Scientist: What is the target?

Colleague: A Patescibacteria protein containing a pyridoxamine 5'-phosphate oxidase N-terminal domain. The site is mostly beta strands, with neighbouring loops.

Scientist: The target sequence is MNLSKQQQDTILRASSKALATYSDIHGLNVVPVSTINMVNHHVVLCNYFMNKTHENIVHDHHVALACWSDGCGIQMKGTAQYHESGDLFEHMREGVARIHPERTLRGIIVITVDHIFDISLPNGV

Our starting design, a helical minibinder of 81 residues, is GDEFDEDFDDDERWMVKVLKIMMRVLLDIAEEHGVDFKKVKEAFNEAVEEFYENNGDDDPNEKIVKYLDELFDEGYSKRAE

A model of the two together, with the target as the first chain:
């Protein structure tokens, strides 16, 4: 689905992010997320240290993602594809090498958003 | 909007914010797949342990554990109707 500019800004500026996954092999898993990007209305996550999350996505593409900053947030449900090669992966790997030379990009998670929920606090007060 | 427990110090408050977001998405995907309460709670507790290990900290203190447990039970009950 297409994301509004405000939704994209909330995703990109979020200070707290979490990704939940499931498969019949590993069961439920949830991890915090550090690096998040947007490419053509897809949410792109960097896999630095994920194991169960990666394996869950390969077996079951359904994911839930939340992004939160001080009273403002969105929750998303969608489908994820995992890539360890290709043009987008190489582009992200080059960016990571420049910004975080101490990290190795194992893969990327590309999320097509199917549902968005506003989880912002009312009035923020 | 739930109010934070203001008795937590700054490091505890930051960790609790992340753990609450983790709890929310875990409960949503568990509901989608019909995972039973005990398995969902175990998965959350494992995620909490990994979070503290990755931050180089000891296990969460009893105050944080009770707070998260109450929030988890409340969040699960809301979804179970």
């Amino acid at each position: 689905m297409n994301l509004s500019k405000q939704q994209q800004d909330t995703i990109l500026r979020a200070s707290s992010k979490a990704l939940a996954t499931y498969s019949d092999i590993h069961g439920l898993n949830v991890v915090p997320v550090s690096t998040i990007n947007m490419v053509n209305h897809h949410v792109v996550l960097c896999n630095y240290f994920m194991n169960k999350t990666h394996e869950n996505i390969v077996h079951d593409h359904h994911v839930a993602l939340a992004c939160w900053s001080d009273g403002c947030g969105i929750q998303m449900k969608g489908t994820a594809q995992y890539h360890e090669s290709g043009d987008l992966f190489e582009h992200m790997r080059e960016g990571v090498a420049r910004i975080h030379p101490e990290r190795t990009l194992r893969g990327i998670i590309v999320i097509t958003v199917d549902h968005i929920f506003d989880i912002s606090l009312p009035n923020g007060v | 909007g739930d109010e934070f427990d203001e008795d937590f110090d700054d490091d505890e408050r930051w960790m609790v914010k992340v753990l609450k977001i983790m709890m929310r998405v875990l409960l949503d995907i568990a509901e989608e797949h019909g995972v039973d309460f005990k398995k969902v709670k175990e998965a959350f507790n494992e995620a909490v342990e990994e979070f503290y290990e990755n931050n180089g900290d000891d296990d969460p203190n009893e105050k944080i554990v009770k707070y998260l447990d109450e929030l988890f039970d409340e969040g699960y009950s809301k979804r179970a109707e």

Colleague: Every structure and binding verdict here comes from computation, not measurement. Mutations are always in the binder, and each mutant is compared with the template, the best design so far.

Scientist: Are Val18 to Ala, Val35 to Leu and Ala43 to Gln together predicted to improve on the start?

Colleague: No, a large step backward, with no reliable binding pose. In the template, Val18 grazes target Ser16 and Pro32, while Val35 and Ala43 both rest on target Leu28. Larger side chains may crowd that leucine, but no mutation is isolated.

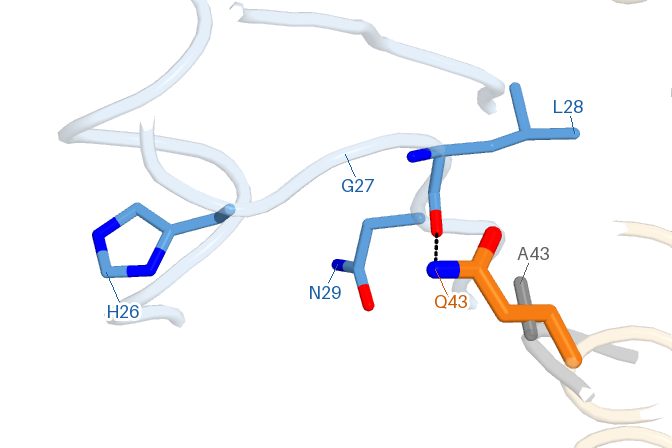
Ala43 to Gln near target Leu28 and Asn29, with the old side chain gray, the new one orange and target residues blue. Dashes in these pictures mark polar contacts in a single prediction; the text counts only contacts that most of the models share.

Scientist: Keep or cut Ile21 to Met, His33 to Ala and Val35 to Met?

Colleague: Cut; predicted binding is far worse, and the binder finds no convincing placement. Ile21 normally lies against target Ala18, Ala66 and Trp68. His33 and Val35 meet target Tyr22, and His33 hydrogen-bonds to target Asp60. Any of the changes could be responsible.

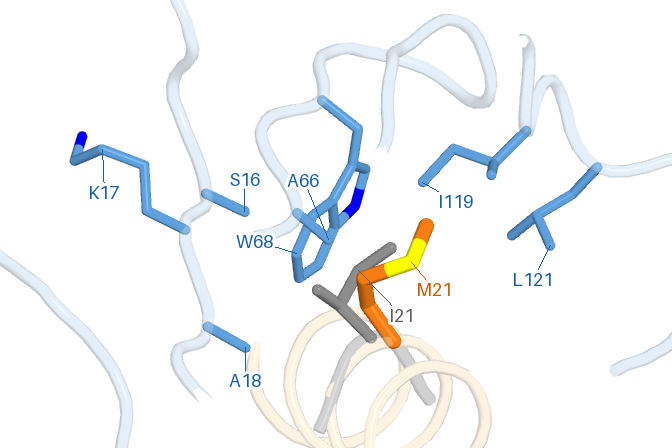
Ile21 to Met near target Ala18, Ala66 and Trp68.

Scientist: Is the Leu26 to Phe mutant worse?

Colleague: Yes, far worse in the prediction, with no dependable pose. Leu26 fits against target Leu28 and Val30. Phenylalanine is also hydrophobic, so its broad, rigid ring is probably the wrong shape.

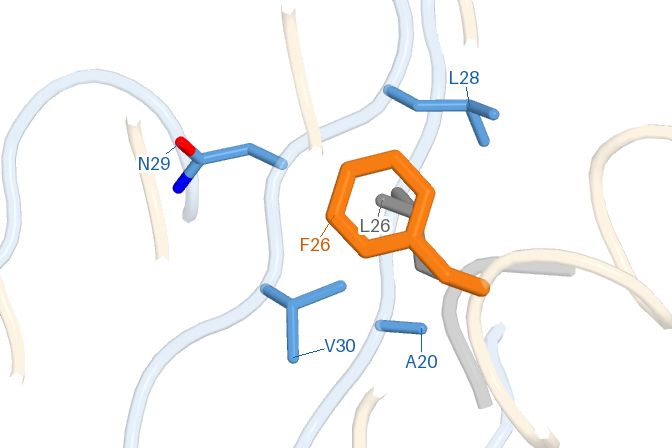
Leu26 to Phe near target Leu28 and Val30.

Scientist: Might Ile29 to Met bind more poorly?

Colleague: No; it is expected to bind far better, and becomes the template. Methionine keeps isoleucine's contacts with target Ala20, Thr21, Tyr22 and Val63, and adds Leu28 and Ala64. Its longer, flexible chain seems to fill this hollow better, although binder Val25 leaves target Leu65 and binder Ala30 leaves target Leu28.

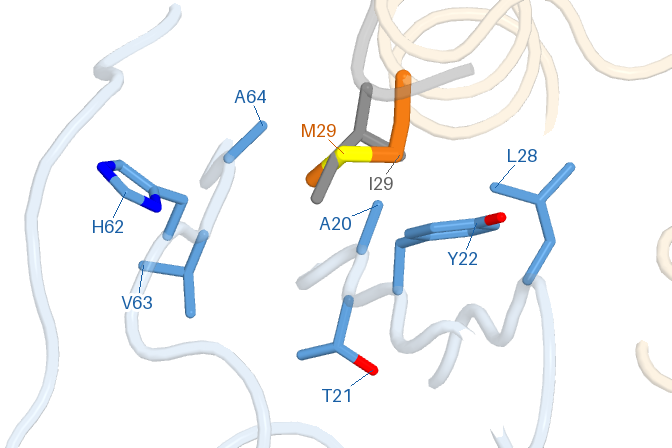
Ile29 to Met among target Ala20, Tyr22, Leu28, Val63 and Ala64.

Scientist: Is Leu26 to Ala a predicted improvement?

Colleague: No, a large setback. Alanine still touches target Val30 but misses Leu28. Binder Ala47 gains target Val30, but Val25 and Val35 lose target Ala64 and Leu28, respectively. With both larger and smaller residues failing, position 26 appears to need a close fit.

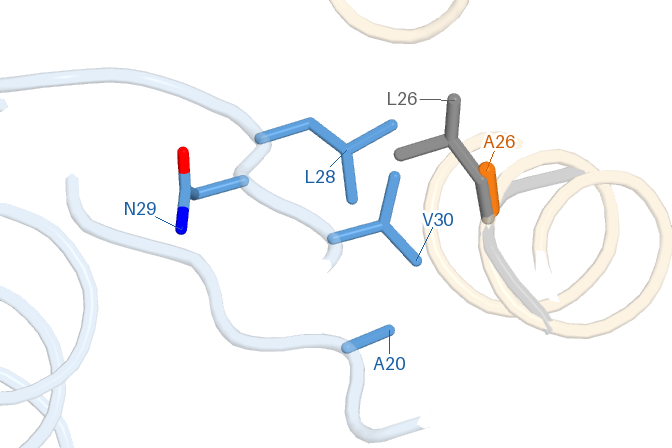
Leu26 to Ala beside target Leu28 and Val30.

Scientist: What is your call on Trp14 to Lys, Val40 to Tyr and Ala43 to Leu?

Colleague: Cut; modelled binding falls sharply, and no pose is trustworthy. Trp14 only brushes target Ser15, whereas Val40 and Ala43, on the second helix, sit against target Leu28. Crowding there is plausible, though unproven.

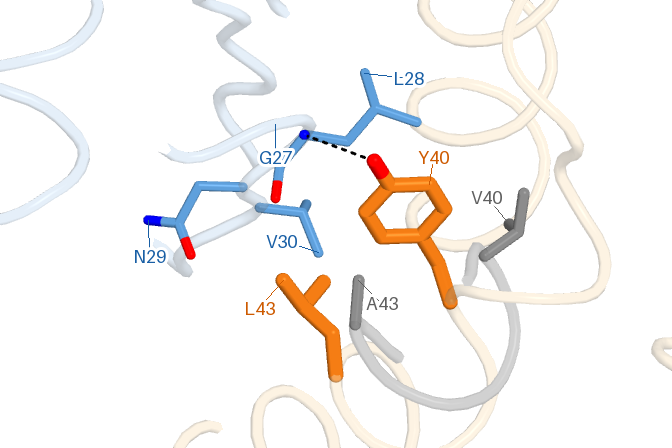
Ala43 to Leu and Val40 to Tyr around target Leu28.

Scientist: Is the mutant with Arg24 to Pro, Leu26 to Phe and Asp28 to Pro worse?

Colleague: Yes, predicted to be far worse, without a credible pose. The template's Arg24 leans on target Ile119, and its Asp28 hydrogen-bonds to target Gln75. Prolines probably disrupt this first helix, but Phe26 already fails alone, so their share is unknown.

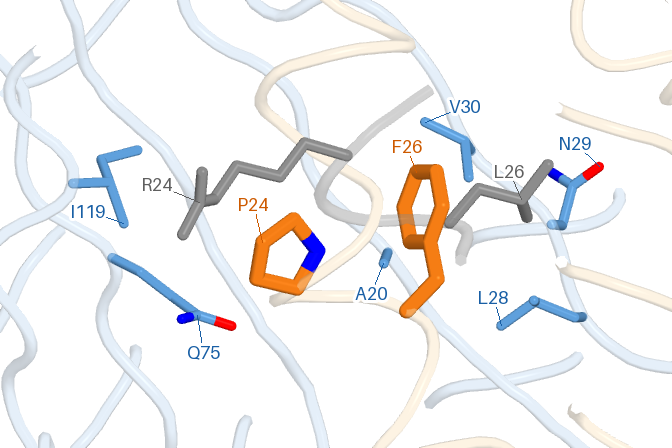
Leu26 to Phe and Arg24 to Pro near target Leu28, Val30 and Ile119.

Scientist: Would you expect poorer binding from Val25 to Ala?

Colleague: Yes, much poorer binding is expected. Valine sits snugly on target Ala18, Ala20 and Ala64; alanine only skims that patch. Such small target side chains probably need the binder to supply the bulk. The salt bridge from binder Glu46 to target Lys52 also disappears.

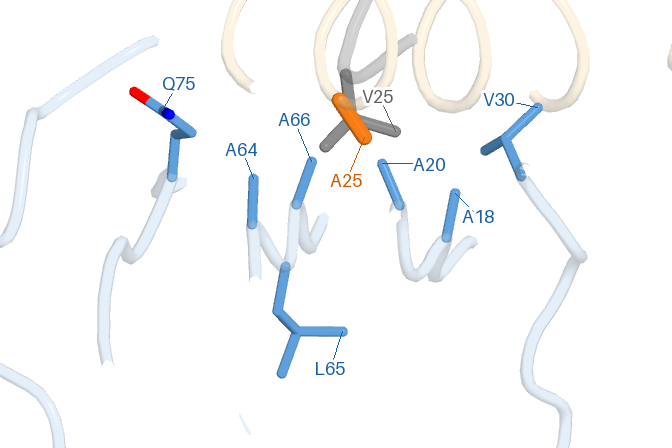
Val25 to Ala over target Ala18, Ala20 and Ala64.

Scientist: Do Arg13 to Gln, Val35 to Thr and Phe51 to Met improve on the template?

Colleague: Yes, a predicted improvement, and all three carry forward. Position 13 has no lasting target contact either way. Thr35 keeps target Leu28 but releases Tyr22, Met51 takes phenylalanine's place on target Pro32, and binder Ala47 gains target Val30. These contacts don't clearly explain the gain or single out a mutation.

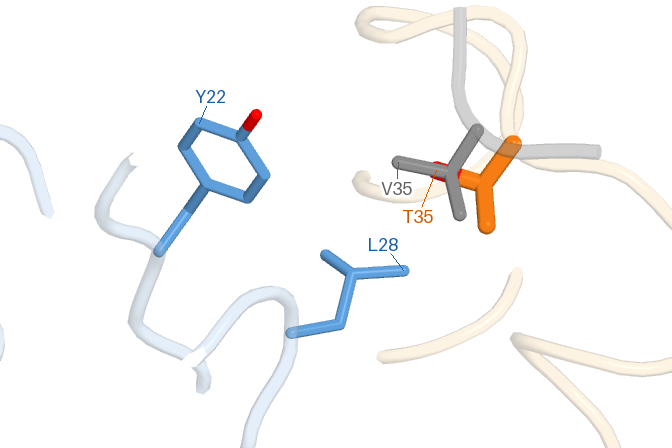
Val35 to Thr near target Tyr22 and Leu28.

Scientist: Arg24 to Leu: keep, cut or indifferent?

Colleague: Cut; computed binding worsens greatly. Arginine reaches both target Ile119 and the terminal Val125, while leucine retains only Ile119. Binder Arg79 also loses its hydrogen bond to the Val125 backbone, and a new salt bridge from binder Asp28 to target Lys77 doesn't compensate. Arginine's length and charge may help hold the target's tail.

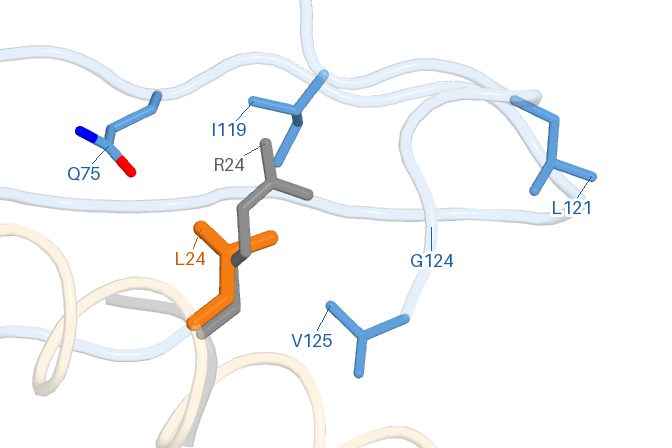
Arg24 to Leu near target Ile119 and Val125.

Scientist: Is the combination of Asp5 to Met, Leu26 to Ala and His33 to Lys worse?

Colleague: Yes, far worse by prediction. Position 5 makes no stable target contact before or after. Lys33 stays on target Tyr22 and adds a salt bridge to Asp60, but Ala26 and binder Thr35 both lose target Leu28. Ala26 is the likely culprit, since it fails alone too.

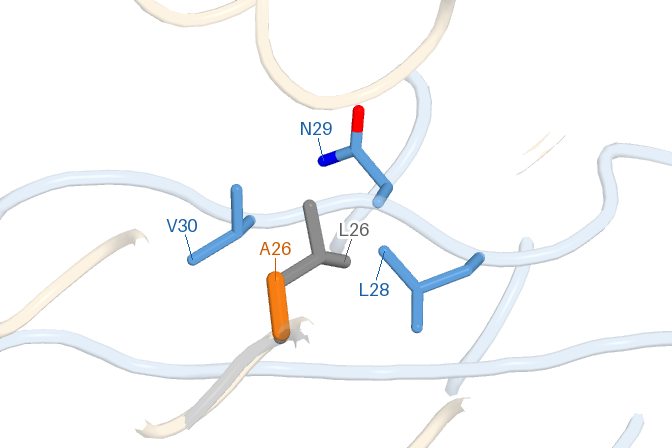
Leu26 to Ala near target Leu28, Asn29 and Val30.

Scientist: Might His33 to Lys by itself bind more poorly?

Colleague: Yes, poorer binding is expected, though the drop is smaller. Like histidine, lysine touches target Tyr22, and this time no salt bridge to Asp60 appears. Perhaps a flat ring suits the tyrosine better; the contacts don't settle it.

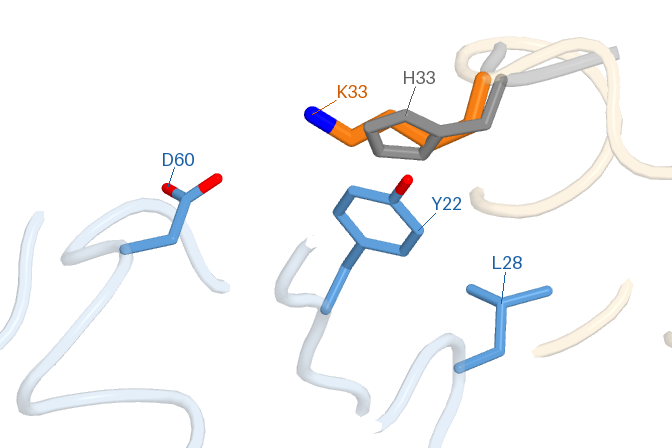
His33 to Lys near target Tyr22 and Asp60.

Scientist: Is Val25 to Ala an improvement on the current template?

Colleague: No, a large predicted step backward, now without any convincing pose. Valine's branched side chain, covering target Ala18, Ala20 and Ala64, seems necessary in both backgrounds.

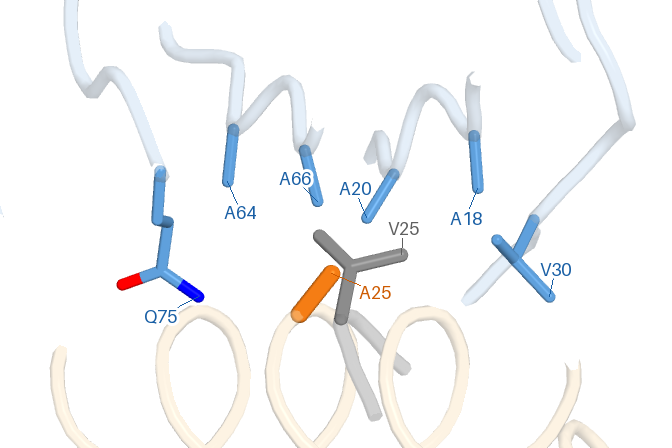
Val25 to Ala facing target Ala18, Ala20 and Ala64.

Scientist: Give me a call on Ile21 to Val.

Colleague: Indifferent; predicted binding is about level, so Ile21 stays. Valine preserves the contacts with target Ser16, Ala66 and Trp68 and adds Lys17. This spot apparently accepts a slightly smaller branched residue.

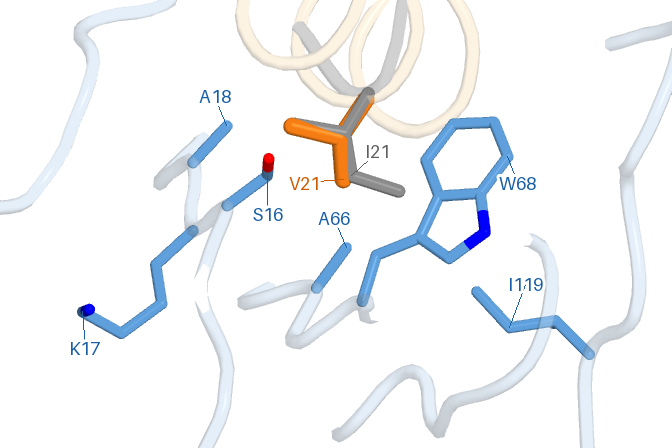
Ile21 to Val beside target Ser16, Lys17, Ala66 and Trp68.

Scientist: Is the mutant with Lys20 to Asp, Leu26 to Val and Leu71 to Met worse?

Colleague: Yes, modelled as far worse, with no reliable placement. Lys20 and Leu71 only graze target Gly124 and Val125. Shortening Leu26, which meets target Leu28 and Val30, is a natural suspect, but an aspartate near the target's terminal carboxylate could also hurt.

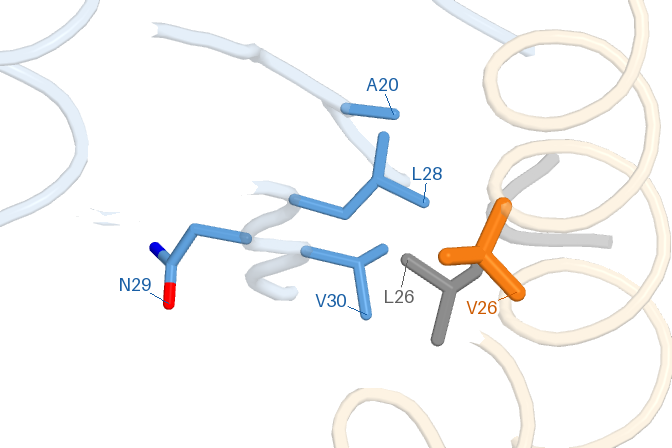
Leu26 to Val near target Leu28 and Val30.

Scientist: Might Val18 to Gln weaken binding?

Colleague: No; predicted binding is similar, so the template is unchanged. Valine makes only glancing contact with target Ser16 and Pro32, whereas glutamine hydrogen-bonds to the backbone of target Lys17. Contacts elsewhere are both gained and lost. The new bond may merely repay the cost of taking a polar group out of water.

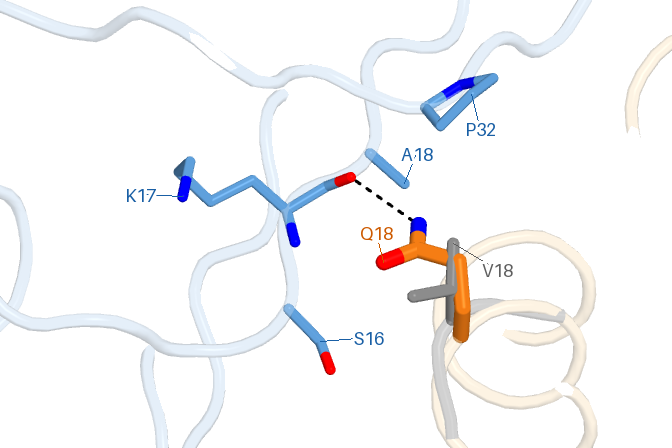
Val18 to Gln near target Ser16, Lys17 and Pro32.

Scientist: Is Asp28 to Ala predicted to be an improvement?

Colleague: No, a large loss. Aspartate hydrogen-bonds to target Gln75, which alanine scarcely reaches. Binder Met23, Arg24 and Arg79 also lose target Val125, suggesting that this bond helps position the binder against the tail.

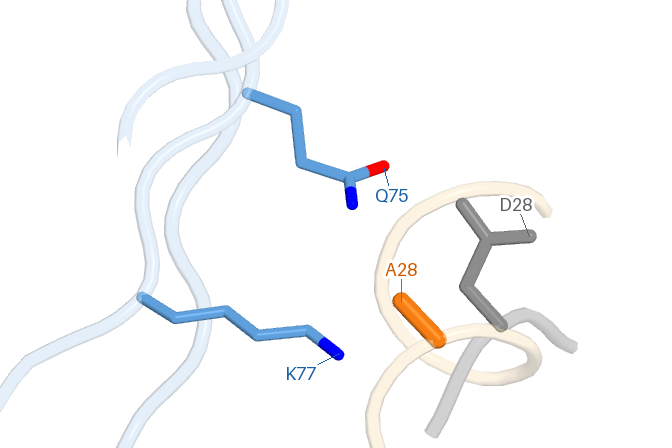
Asp28 to Ala near target Gln75 and Lys77.

Scientist: Which design is best overall?

Colleague: The one with Ile29 to Met, Arg13 to Gln, Val35 to Thr and Phe51 to Met. It has a confidently modelled interface and is predicted to bind far better than the start.

Its sequence is GDEFDEDFDDDEQWMVKVLKIMMRVLLDMAEEHGTDFKKVKEAFNEAVEEMYENNGDDDPNEKIVKYLDELFDEGYSKRAE

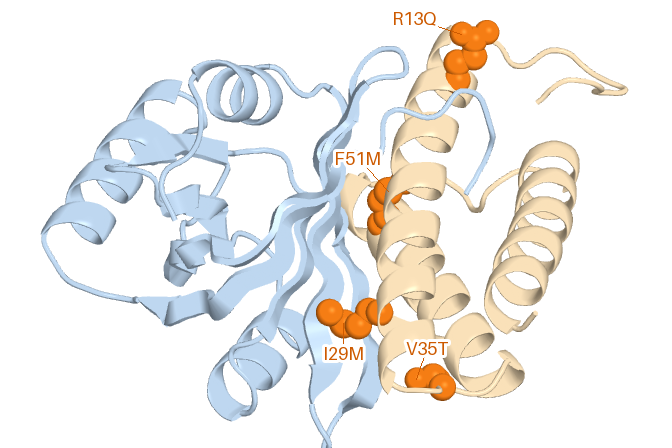
The final complex, with the target pale blue, the binder pale orange and side chains that differ from the start as orange spheres.

Scientist: So what does this target want from a binder?

Colleague: The predictions favor a helix laying well-fitted hydrophobic side chains across the strands: isoleucine or valine at binder position 21 against target Ala66 and Trp68, Val25 over the target's alanine patch, Leu26 against target Leu28 and Val30, and Met29 reaching target Ala20, Thr21, Leu28 and Val63.

Around that core, they favor binder Arg24 along the target's tail, Asp28 bonded to target Gln75, and histidine over lysine at 33, beside target Tyr22. Position 18 accepts valine or glutamine. Compact residues at binder positions 35, 40 and 43 seem to suit target Leu28, though that rests on combined mutations.

They argue against shrinking Val25, resizing Leu26, and replacing Arg24 or Asp28 with nonpolar residues. Prolines in the binding helix are also best avoided, mainly on general chemical grounds.